# Nanobody design against an SPW repeat-containing protein

The target is an SPW repeat-containing protein from Sphingobacteriaceae.

Target sequence: MKRPISRKAHGIADWTYIPLTALAPELLHFKNDKKPATLARLMAAAMLGSALVTRSEWGLFKYMPFKAHLGADIALGAVSLLAPWFGKFSDNAAARNTFLVIGLSGIVIGGLLTQRKEM

Starting nanobody, numbered sequentially along the chain: QVQLVESGGGLVQAGGSLRLSCAASGRTSSINVMGWFRQAPGKEREIVGAIYGSSGSIYYADSVRGRVTISRDYAQNTVYLQMNSLKPEDTAVYYCAAIGPADKYDVERPEDYHYWGQGTQVTVSS

Backbone model:
């Protein structure tokens, strides 16, 4: 099984998901449900921090190995998938579905589709 | 289905306090949001505040922020609206409303609420 996404292309996905995750509460109409809204903003901040310190074409500080960044993507993805139930907002369909999409995307892209080559 | 019954309305002097109750019955496990709206004479219904069913997040409209508190008794399926420092401008019919299962909704929009109580009058005298 080959991994079609390069480290450079993966960074494009990161920088796309960061603002979309941060603004999801407004864009998908769950901003007034404070628990998932706050969690979405915290996850975006974690994704931003991870992207900025990663040794990649898109990183600013380049301290963290790219393999560790992919591990963080998988971990954040798992948190996102479980959050609607552990955070008790699974009955809010907009918030639930947002976290499921973000979580699954992170695990698949970070865990299965992205090449692990270091810079 | 869901039935909502408000209680606790009445006449109160400005600066006073009043607690409204909304008892829900029927298929209450399907309620995603419980909200309070009010409608003054000649005006449109406006949100006062809302509480999310599972998460417990509470939204307050800016016009009442700091003066009202929403709380919930899960055992009795009842939501309370405690109003303090009441002003004559708070005079309105107060409605309890609920959102059932839905893909998207805005808690501020009356059109997104599926169930409504009959309303209780609150009158604040000067």
């Amino acid at each position: 099984m080959k991994r079609p996404i390069s480290r450079k292309a993966h960074g494009i996905a990161d920088w796309t998901y960061i603002p979309l995750t941060a603004l999801a509460p407004e864009l998908l109409h769950f901003k007034n449900d404070k628990k998932p809204a706050t969690l979405a903003r915290l996850m975006a901040a974690a994704m931003l921090g991870s992207a900025l310190v990663t040794r990649s074409e898109w990183g600013l500080f380049k301290y963290m190995p790219f393999k560790a960044h992919l591990g963080a993507d998988i971990a954040l993805g798992a948190v996102s998938l479980l959050a609607p139930w552990f955070g008790k907002f699974s009955d809010n369909a907009a918030a639930r579905n947002t976290f499921l999409v973000i979580g699954l995307s992170g695990i698949v892209i970070g865990g299965l589709l992205t090449q692990r080559k270091e810079m | 289905q869901v039935q909502l019954v408000e209680s606790g309305g009445g006449l109160v002097q400005a600066g006073g306090s009043l607690r409204l109750s909304c008892a829900a019955s029927g298929r209450t496990s399907s309620i995603n949001v419980m909200g309070w709206f009010r409608q003054a004479p000649g005006k449109e219904r406006e949100i006062v505040g809302a509480i999310y069913g599972s998460s417990g997040s509470i939204y307050y409209a800016d016009s009442v922020r700091g003066r009202v508190t929403i709380s919930r008794d899960y055992a009795q399926n009842t939501v309370y609206l405690q109003m303090n420092s009441l002003k004559p401008e708070d005079t309105a019919v107060y409605y309890c409303a609920a959102i059932g299962p839905a893909d998207k909704y805005d808690v501020e929009r009356p059109e997104d609420y599926h169930y409504w109580g009959q309303g209780t009058q609150v009158t604040v005298s000067s």

Every structure and binding outcome here is a computed prediction rather than a measurement.

## CDR2 and its neighbors

Should the binder carry serine 54 to lysine and tyrosine 59 to asparagine, its predicted affinity falls below that of the starting design. Originally, Ser54 rests against target Lys88 and hydrogen-bonds to target Asp91, while Tyr59 lies against target Asn32. The variant has no reliable modelled arrangement on the target. A lysine might be repelled by target Lys88, and asparagine offers less surface than a ring, but either change could be responsible.

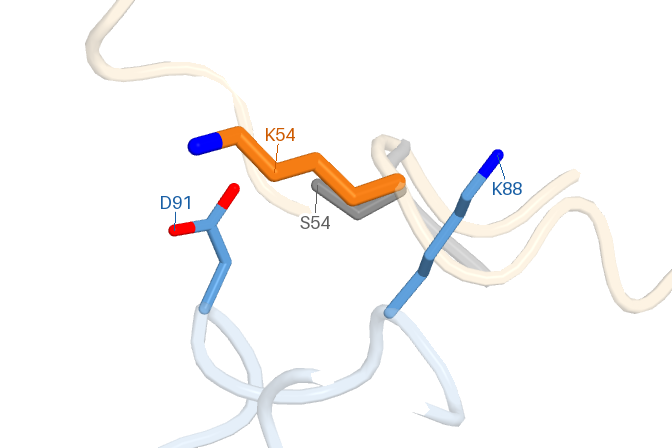
Serine 54 to lysine near target Lys88 and Asp91, with the old side chain in gray, the new one in orange and target residues in blue. Throughout, dashed lines are the polar contacts of just the one model drawn; only those that persist from model to model count as bonds in the text.

For binding to the target, changing tyrosine 52 to arginine is predicted to be detrimental. The tyrosine lies across target Asn32 and Asp33 and hydrogen-bonds to the Asp33 backbone. With arginine, the binder can no longer be placed with confidence. A positive charge looks attractive beside an aspartate, but the shape of the ring probably matters more here.

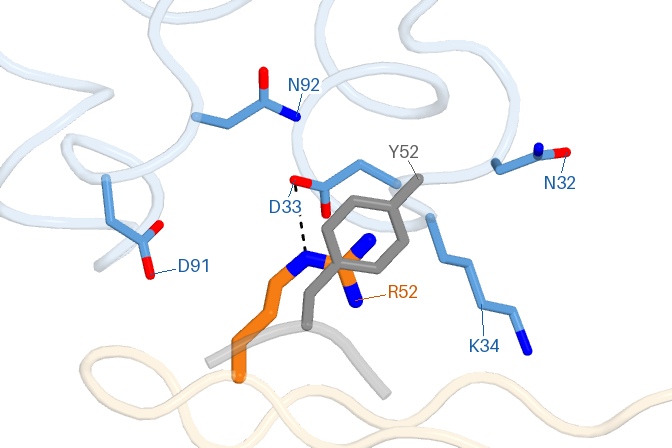
Tyrosine 52 to arginine, with target Asn32, Asp33, Lys34, Asp91 and Asn92.

Against the best design so far, still the starting one, serine 54 to glutamine likely wins on binding. Glutamine keeps the contact with target Lys88 and the hydrogen bond from its own backbone to Asp91. It gives up serine's side-chain bond to Asp91, but leans against that residue and bonds to both the side chain and backbone of target Ser90. The longer reach of this neutral amide plausibly explains the gain, even though binder Tyr52 loses its bond to the target Asp33 backbone. Gln54 is carried forward.

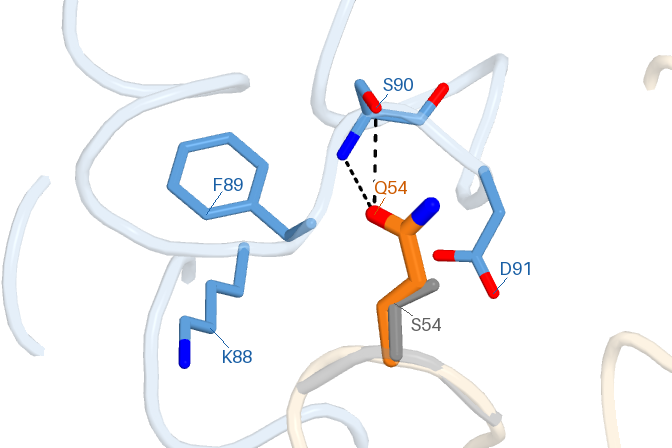
Serine 54 to glutamine, with target Lys88, Phe89, Ser90 and Asp91.

So, the variant with asparagine 32 to leucine and serine 55 to threonine versus the best design so far: it is predicted to bind far more weakly. The binder's Asn32, in CDR1, only grazes target Asp91. Ser55 is much more involved, bonding to target Asp33 through its side chain and to Lys35 and Lys88 through its backbone. No dependable complex emerges after the changes. Threonine's extra methyl may crowd this snug site, although leucine is also a poor partner for an aspartate.

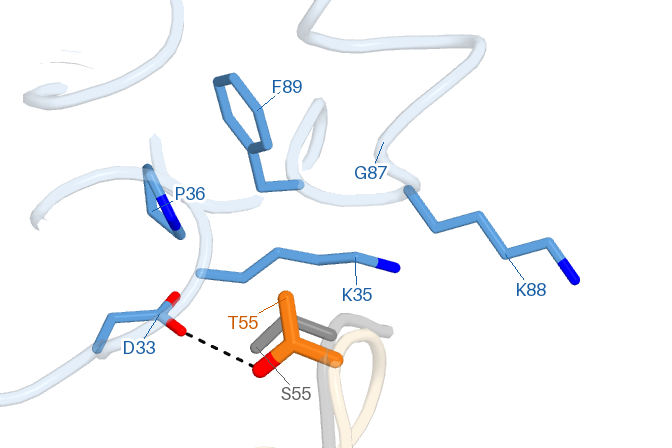
Serine 55 to threonine, with target Asp33, Lys35, Pro36, Gly87, Lys88 and Phe89.

Should the binder carry tyrosine 52 to leucine and isoleucine 58 to arginine, its expected affinity drops sharply. Tyr52 had covered target Asn32 and Asp33, while Ile58 only brushed target Lys34, and the variant's position on the target is uncertain. Losing the ring is a reasonable suspect, given the earlier result at 52. Putting an arginine near the target's lysine could also hurt.

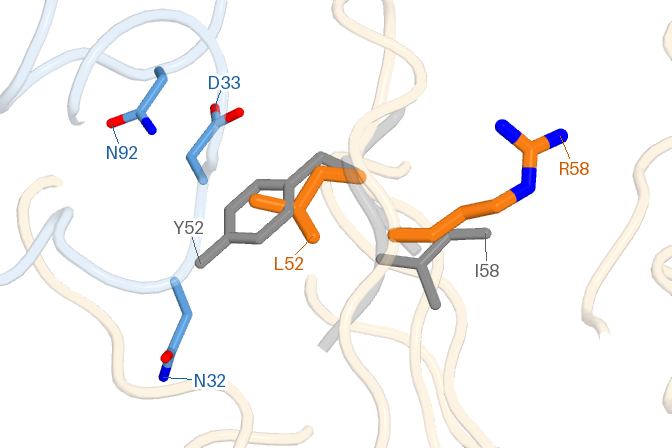
Tyrosine 52 to leucine and isoleucine 58 to arginine, with target Asn32, Asp33 and Asn92.

## Around target Asp91 and Asn32

For predicted binding, asparagine 32 to histidine together with tyrosine 59 to histidine is detrimental. Binder His32 turns a marginal contact with target Asp91 into a closer fit with a hydrogen bond to its backbone. His59 still lies against target Asn32, as the tyrosine did. These contacts do not explain the loss.

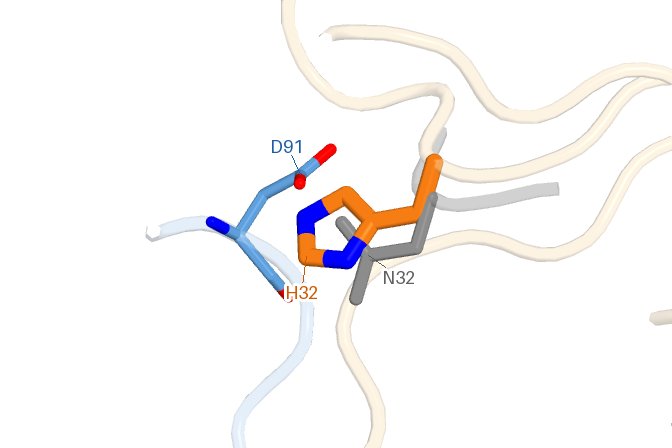
Asparagine 32 to histidine in the binder, beside target Asp91.

Against the best design so far, isoleucine 58 to phenylalanine with glutamate 108 to threonine likely loses on binding by a wide margin. Both original residues are peripheral: Ile58 skims target Lys34, and Glu108, in CDR3, skims target Asn32. Yet the variant yields no trustworthy complex. Such light contacts cannot account for a loss this large, and neither change can be singled out.

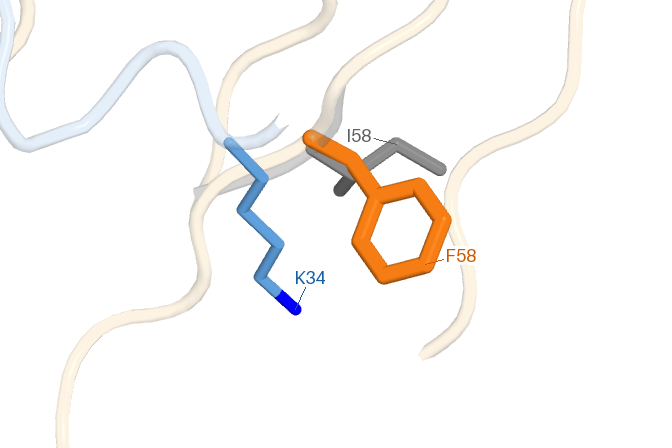
Isoleucine 58 to phenylalanine, beside target Lys34.

So, the tyrosine 59 to phenylalanine variant versus the best design so far: they are predicted to bind about the same. Phenylalanine sits against target Asn32 just as tyrosine does, which suggests that the ring provides the contact and the hydroxyl adds little. Tyr59 stays.

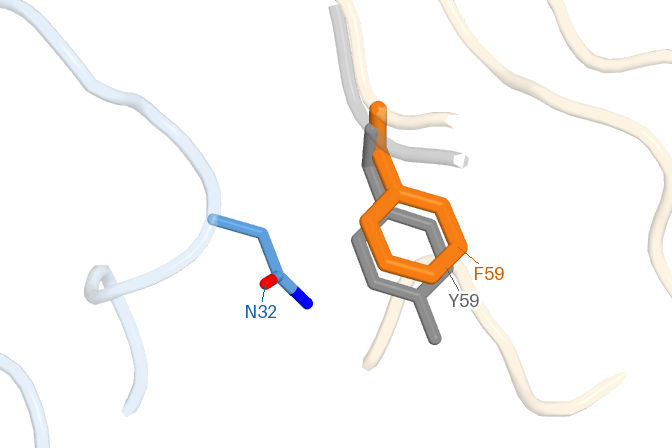
Tyrosine 59 to phenylalanine, beside target Asn32.

Should the binder carry asparagine 32 to arginine and aspartate 103 to proline, its predicted affinity rises substantially. Where asparagine hardly reached target Asp91, Arg32 presses against it and hydrogen-bonds to its backbone. In CDR3, Asp103 had only faint contact with target Ala93 and Ala94, whereas Pro103 forms a backbone-to-backbone hydrogen bond with Ala94. Binder Gln54 also gains a bond to the target Asp91 backbone.

Arginine's charge suits an acidic neighbor, and proline may hold CDR3 in a useful shape while removing a charge beside the nonpolar alanines. Histidine at 32 made the same kinds of contact in a losing variant, however, so those contacts alone are no guarantee. The credit belongs to the pair, and both changes are carried forward.

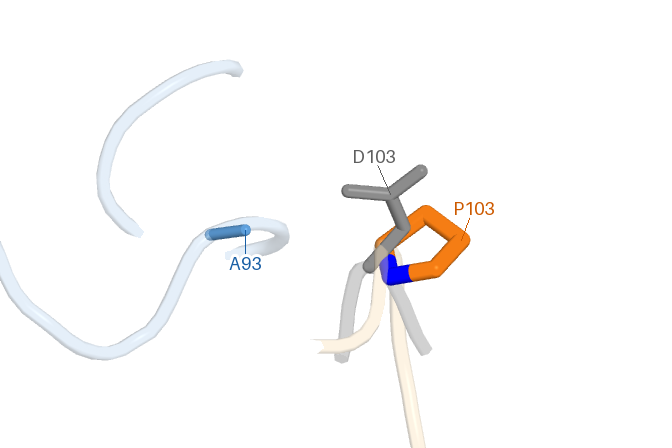
Aspartate 103 to proline, beside target Ala93.

## Along target Leu28 to Lys35

For binding to the target, arginine 32 to tyrosine with serine 57 to aspartate is predicted to be strongly detrimental. Arg32 had engaged target Asp91. Ser57 had nestled against target Asp33 and Lys34, bonding to the Asp33 side chain and the backbones of Lys34 and Lys35. The variant cannot be positioned reliably. Both changes look electrostatically unfavorable, since one removes a positive charge near Asp91 and the other adds a negative charge near Asp33.

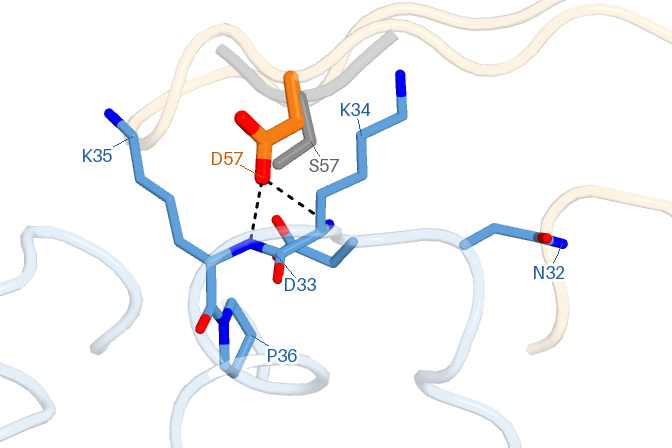
Serine 57 to aspartate, with the target stretch from Asn32 to Pro36.

Against the best design so far, isoleucine 58 to glutamate with lysine 104 to methionine likely wins on binding. Ile58 has no consistent target contact by this point, but Glu58 hydrogen-bonds to target Lys34 through its own backbone. Lys104 touched target His29, and Met104 reaches Leu28 as well, as suits a flexible, nonpolar side chain. Elsewhere, binder Glu108 gains a bond to target Asn32, and Ser57 loses its bond to the target Lys35 backbone. The benefit cannot be divided between the changes, and both are kept.

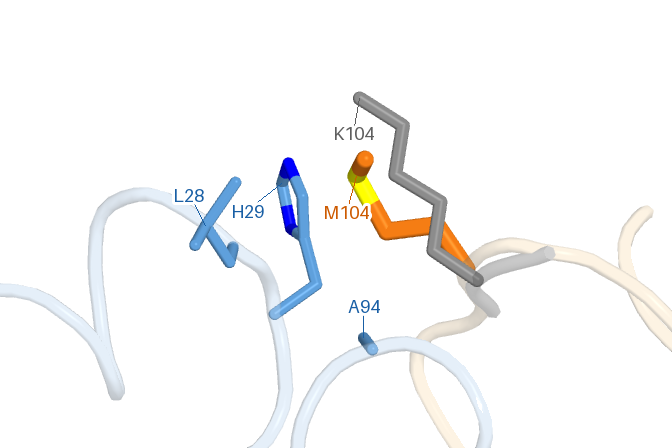
Lysine 104 to methionine, with target Leu28, His29 and Ala94.

So, the variant with serine 55 to glycine and valine 107 to serine versus the best design so far: its computed binding is much weaker, and its placement is unresolved. Glycine removes the hydroxyl that bonded to target Asp33 and may loosen the backbone that met target Lys35 and Lys88. Serine at 107 takes away the nonpolar surface that valine laid against target Asn32. Either could be costly.

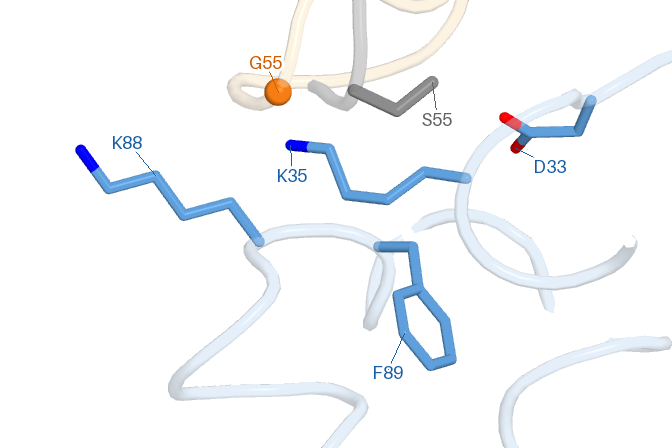
Serine 55 to glycine, with target Asp33, Lys35, Lys88 and Phe89.

Should the binder carry tyrosine 52 to tryptophan, its predicted affinity falls steeply. Tryptophan still covers target Asn32 and Asp33, and it bonds to the Asp33 side chain where tyrosine, in the best design so far, bonds to the backbone. Further away, binder Asp106 loses its hydrogen bond and close contact with target His29, and Glu108 loses its bond to target Asn32. The larger ring may shift the binder enough to disengage this part of CDR3. Being aromatic is apparently not sufficient at 52.

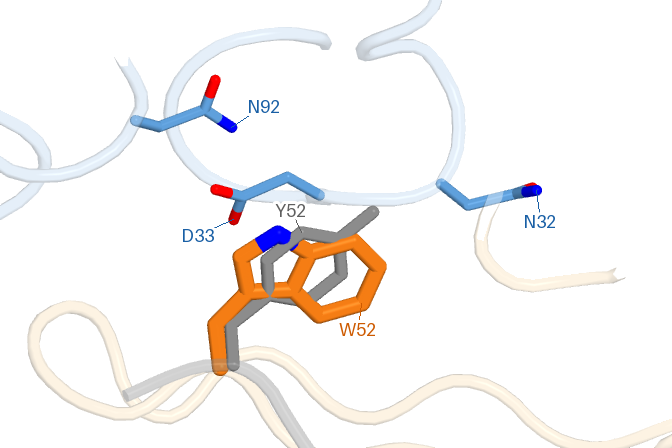
Tyrosine 52 to tryptophan, with target Asn32, Asp33 and Asn92.

## Side chains facing target Asn32 to Lys34 and Asp91

For predicted binding, glutamate 108 to aspartate is neutral. Glutamate hydrogen-bonds to target Asn32, while the shorter aspartate makes no lasting target contact. That bond therefore seems to contribute little on its own. Glu108 is retained.

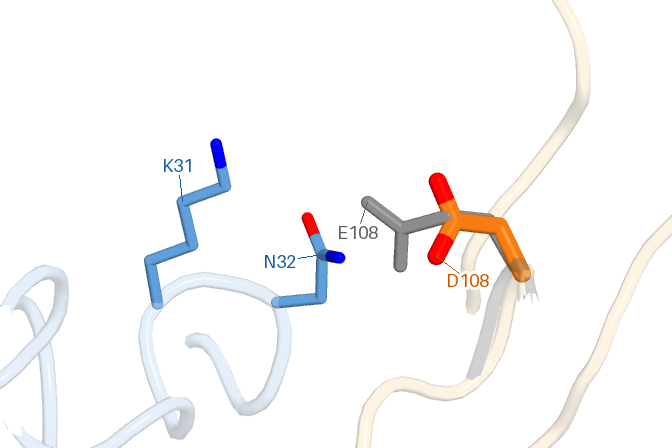
Glutamate 108 to aspartate, with target Lys31 and Asn32.

Against the best design so far, glutamate 58 to threonine likely ties on binding. Both residues bond to target Lys34 through their own backbone, so the contact survives the swap. The tie suggests that a negative charge is unnecessary here, despite the nearby lysine. Glu58 remains.

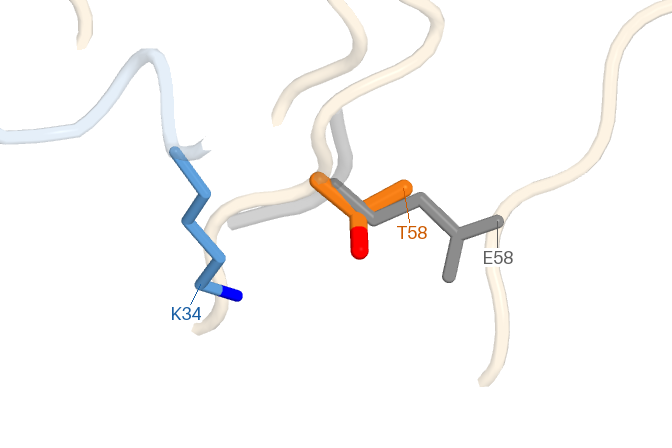
Glutamate 58 to threonine, beside target Lys34.

So, the variant with serine 57 to aspartate and glutamate 108 to asparagine versus the best design so far: it is expected to bind more weakly. Asp57 lies along target Asp33, Lys34 and Lys35 and bonds to the backbones of both lysines, but it replaces serine's hydrogen bond to Asp33 with a close approach of like charges. Asn108 only grazes target Asn32, and binder Asp106 loses its hold on target His29. Since the bond from 108 was dispensable earlier, repulsion at 57 is the likelier cause, though it is not tested alone.

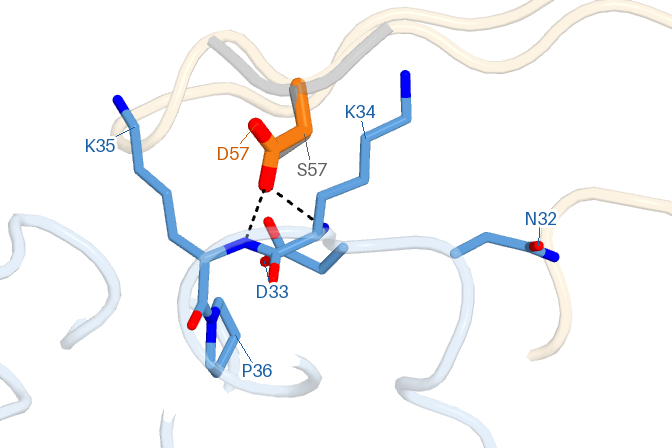
Serine 57 to aspartate, with target Asn32, Asp33, Lys34, Lys35 and Pro36.

Should the binder carry glutamine 54 to glycine and serine 57 to glycine, its predicted affinity holds roughly steady. Gly54 keeps the bond from its backbone to target Asp91 but loses glutamine's other contacts with Lys88, Ser90 and Asp91. Gly57 gives up serine's contacts with target Asp33 and Lys34. The contacts do not explain the tie, particularly as glutamine helped earlier. Perhaps the improved CDR1 and CDR3 contacts now make these side chains less important. Neither glycine is adopted.

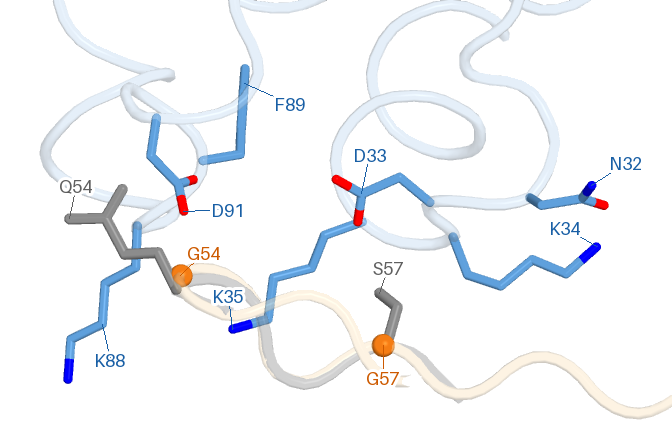
Glutamine 54 to glycine and serine 57 to glycine, with target Asn32 to Lys35, Lys88, Phe89 and Asp91.

## The whole interface

The best design overall combines asparagine 32 to arginine, serine 54 to glutamine, isoleucine 58 to glutamate, aspartate 103 to proline and lysine 104 to methionine. It is predicted to bind far better than the starting nanobody, with a confidently modelled interface.

Final sequence: QVQLVESGGGLVQAGGSLRLSCAASGRTSSIRVMGWFRQAPGKEREIVGAIYGQSGSEYYADSVRGRVTISRDYAQNTVYLQMNSLKPEDTAVYYCAAIGPAPMYDVERPEDYHYWGQGTQVTVSS

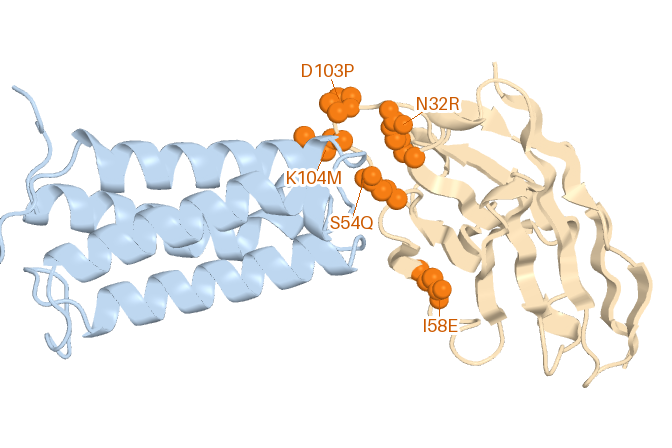
The final complex, with the target in pale blue, the binder in pale orange and side chains that differ from the start as orange spheres.

The predictions favor a binder that engages two largely polar target stretches, Leu28 to Lys35 and Lys88 to Ala94, with CDR2 bridging them. The clearest preference is for binder Tyr52 against target Asn32 and Asp33, since arginine and tryptophan each lose there as single changes. Ser55, which links both stretches, also looks worth preserving, although its replacements appear only in pairs.

Around target Ser90 to Ala94, the predictions favor a neutral, polar Gln54 and the combination of a positive Arg32 with a rigid Pro103. Near target Leu28 and His29, they favor nonpolar Met104, introduced together with Glu58. Binder Asp106 at target His29 and Val107 at target Asn32 are sensible to keep.

There is some latitude: tyrosine or phenylalanine at 59, glutamate or threonine at 58, glutamate or aspartate at 108, and glycine at both 54 and 57 in the improved design. The things to avoid are a bulkier ring or an arginine at 52 and, on the less certain evidence of paired changes, aspartate at 57 beside target Asp33, lysine at 54, and arginine or phenylalanine at 58.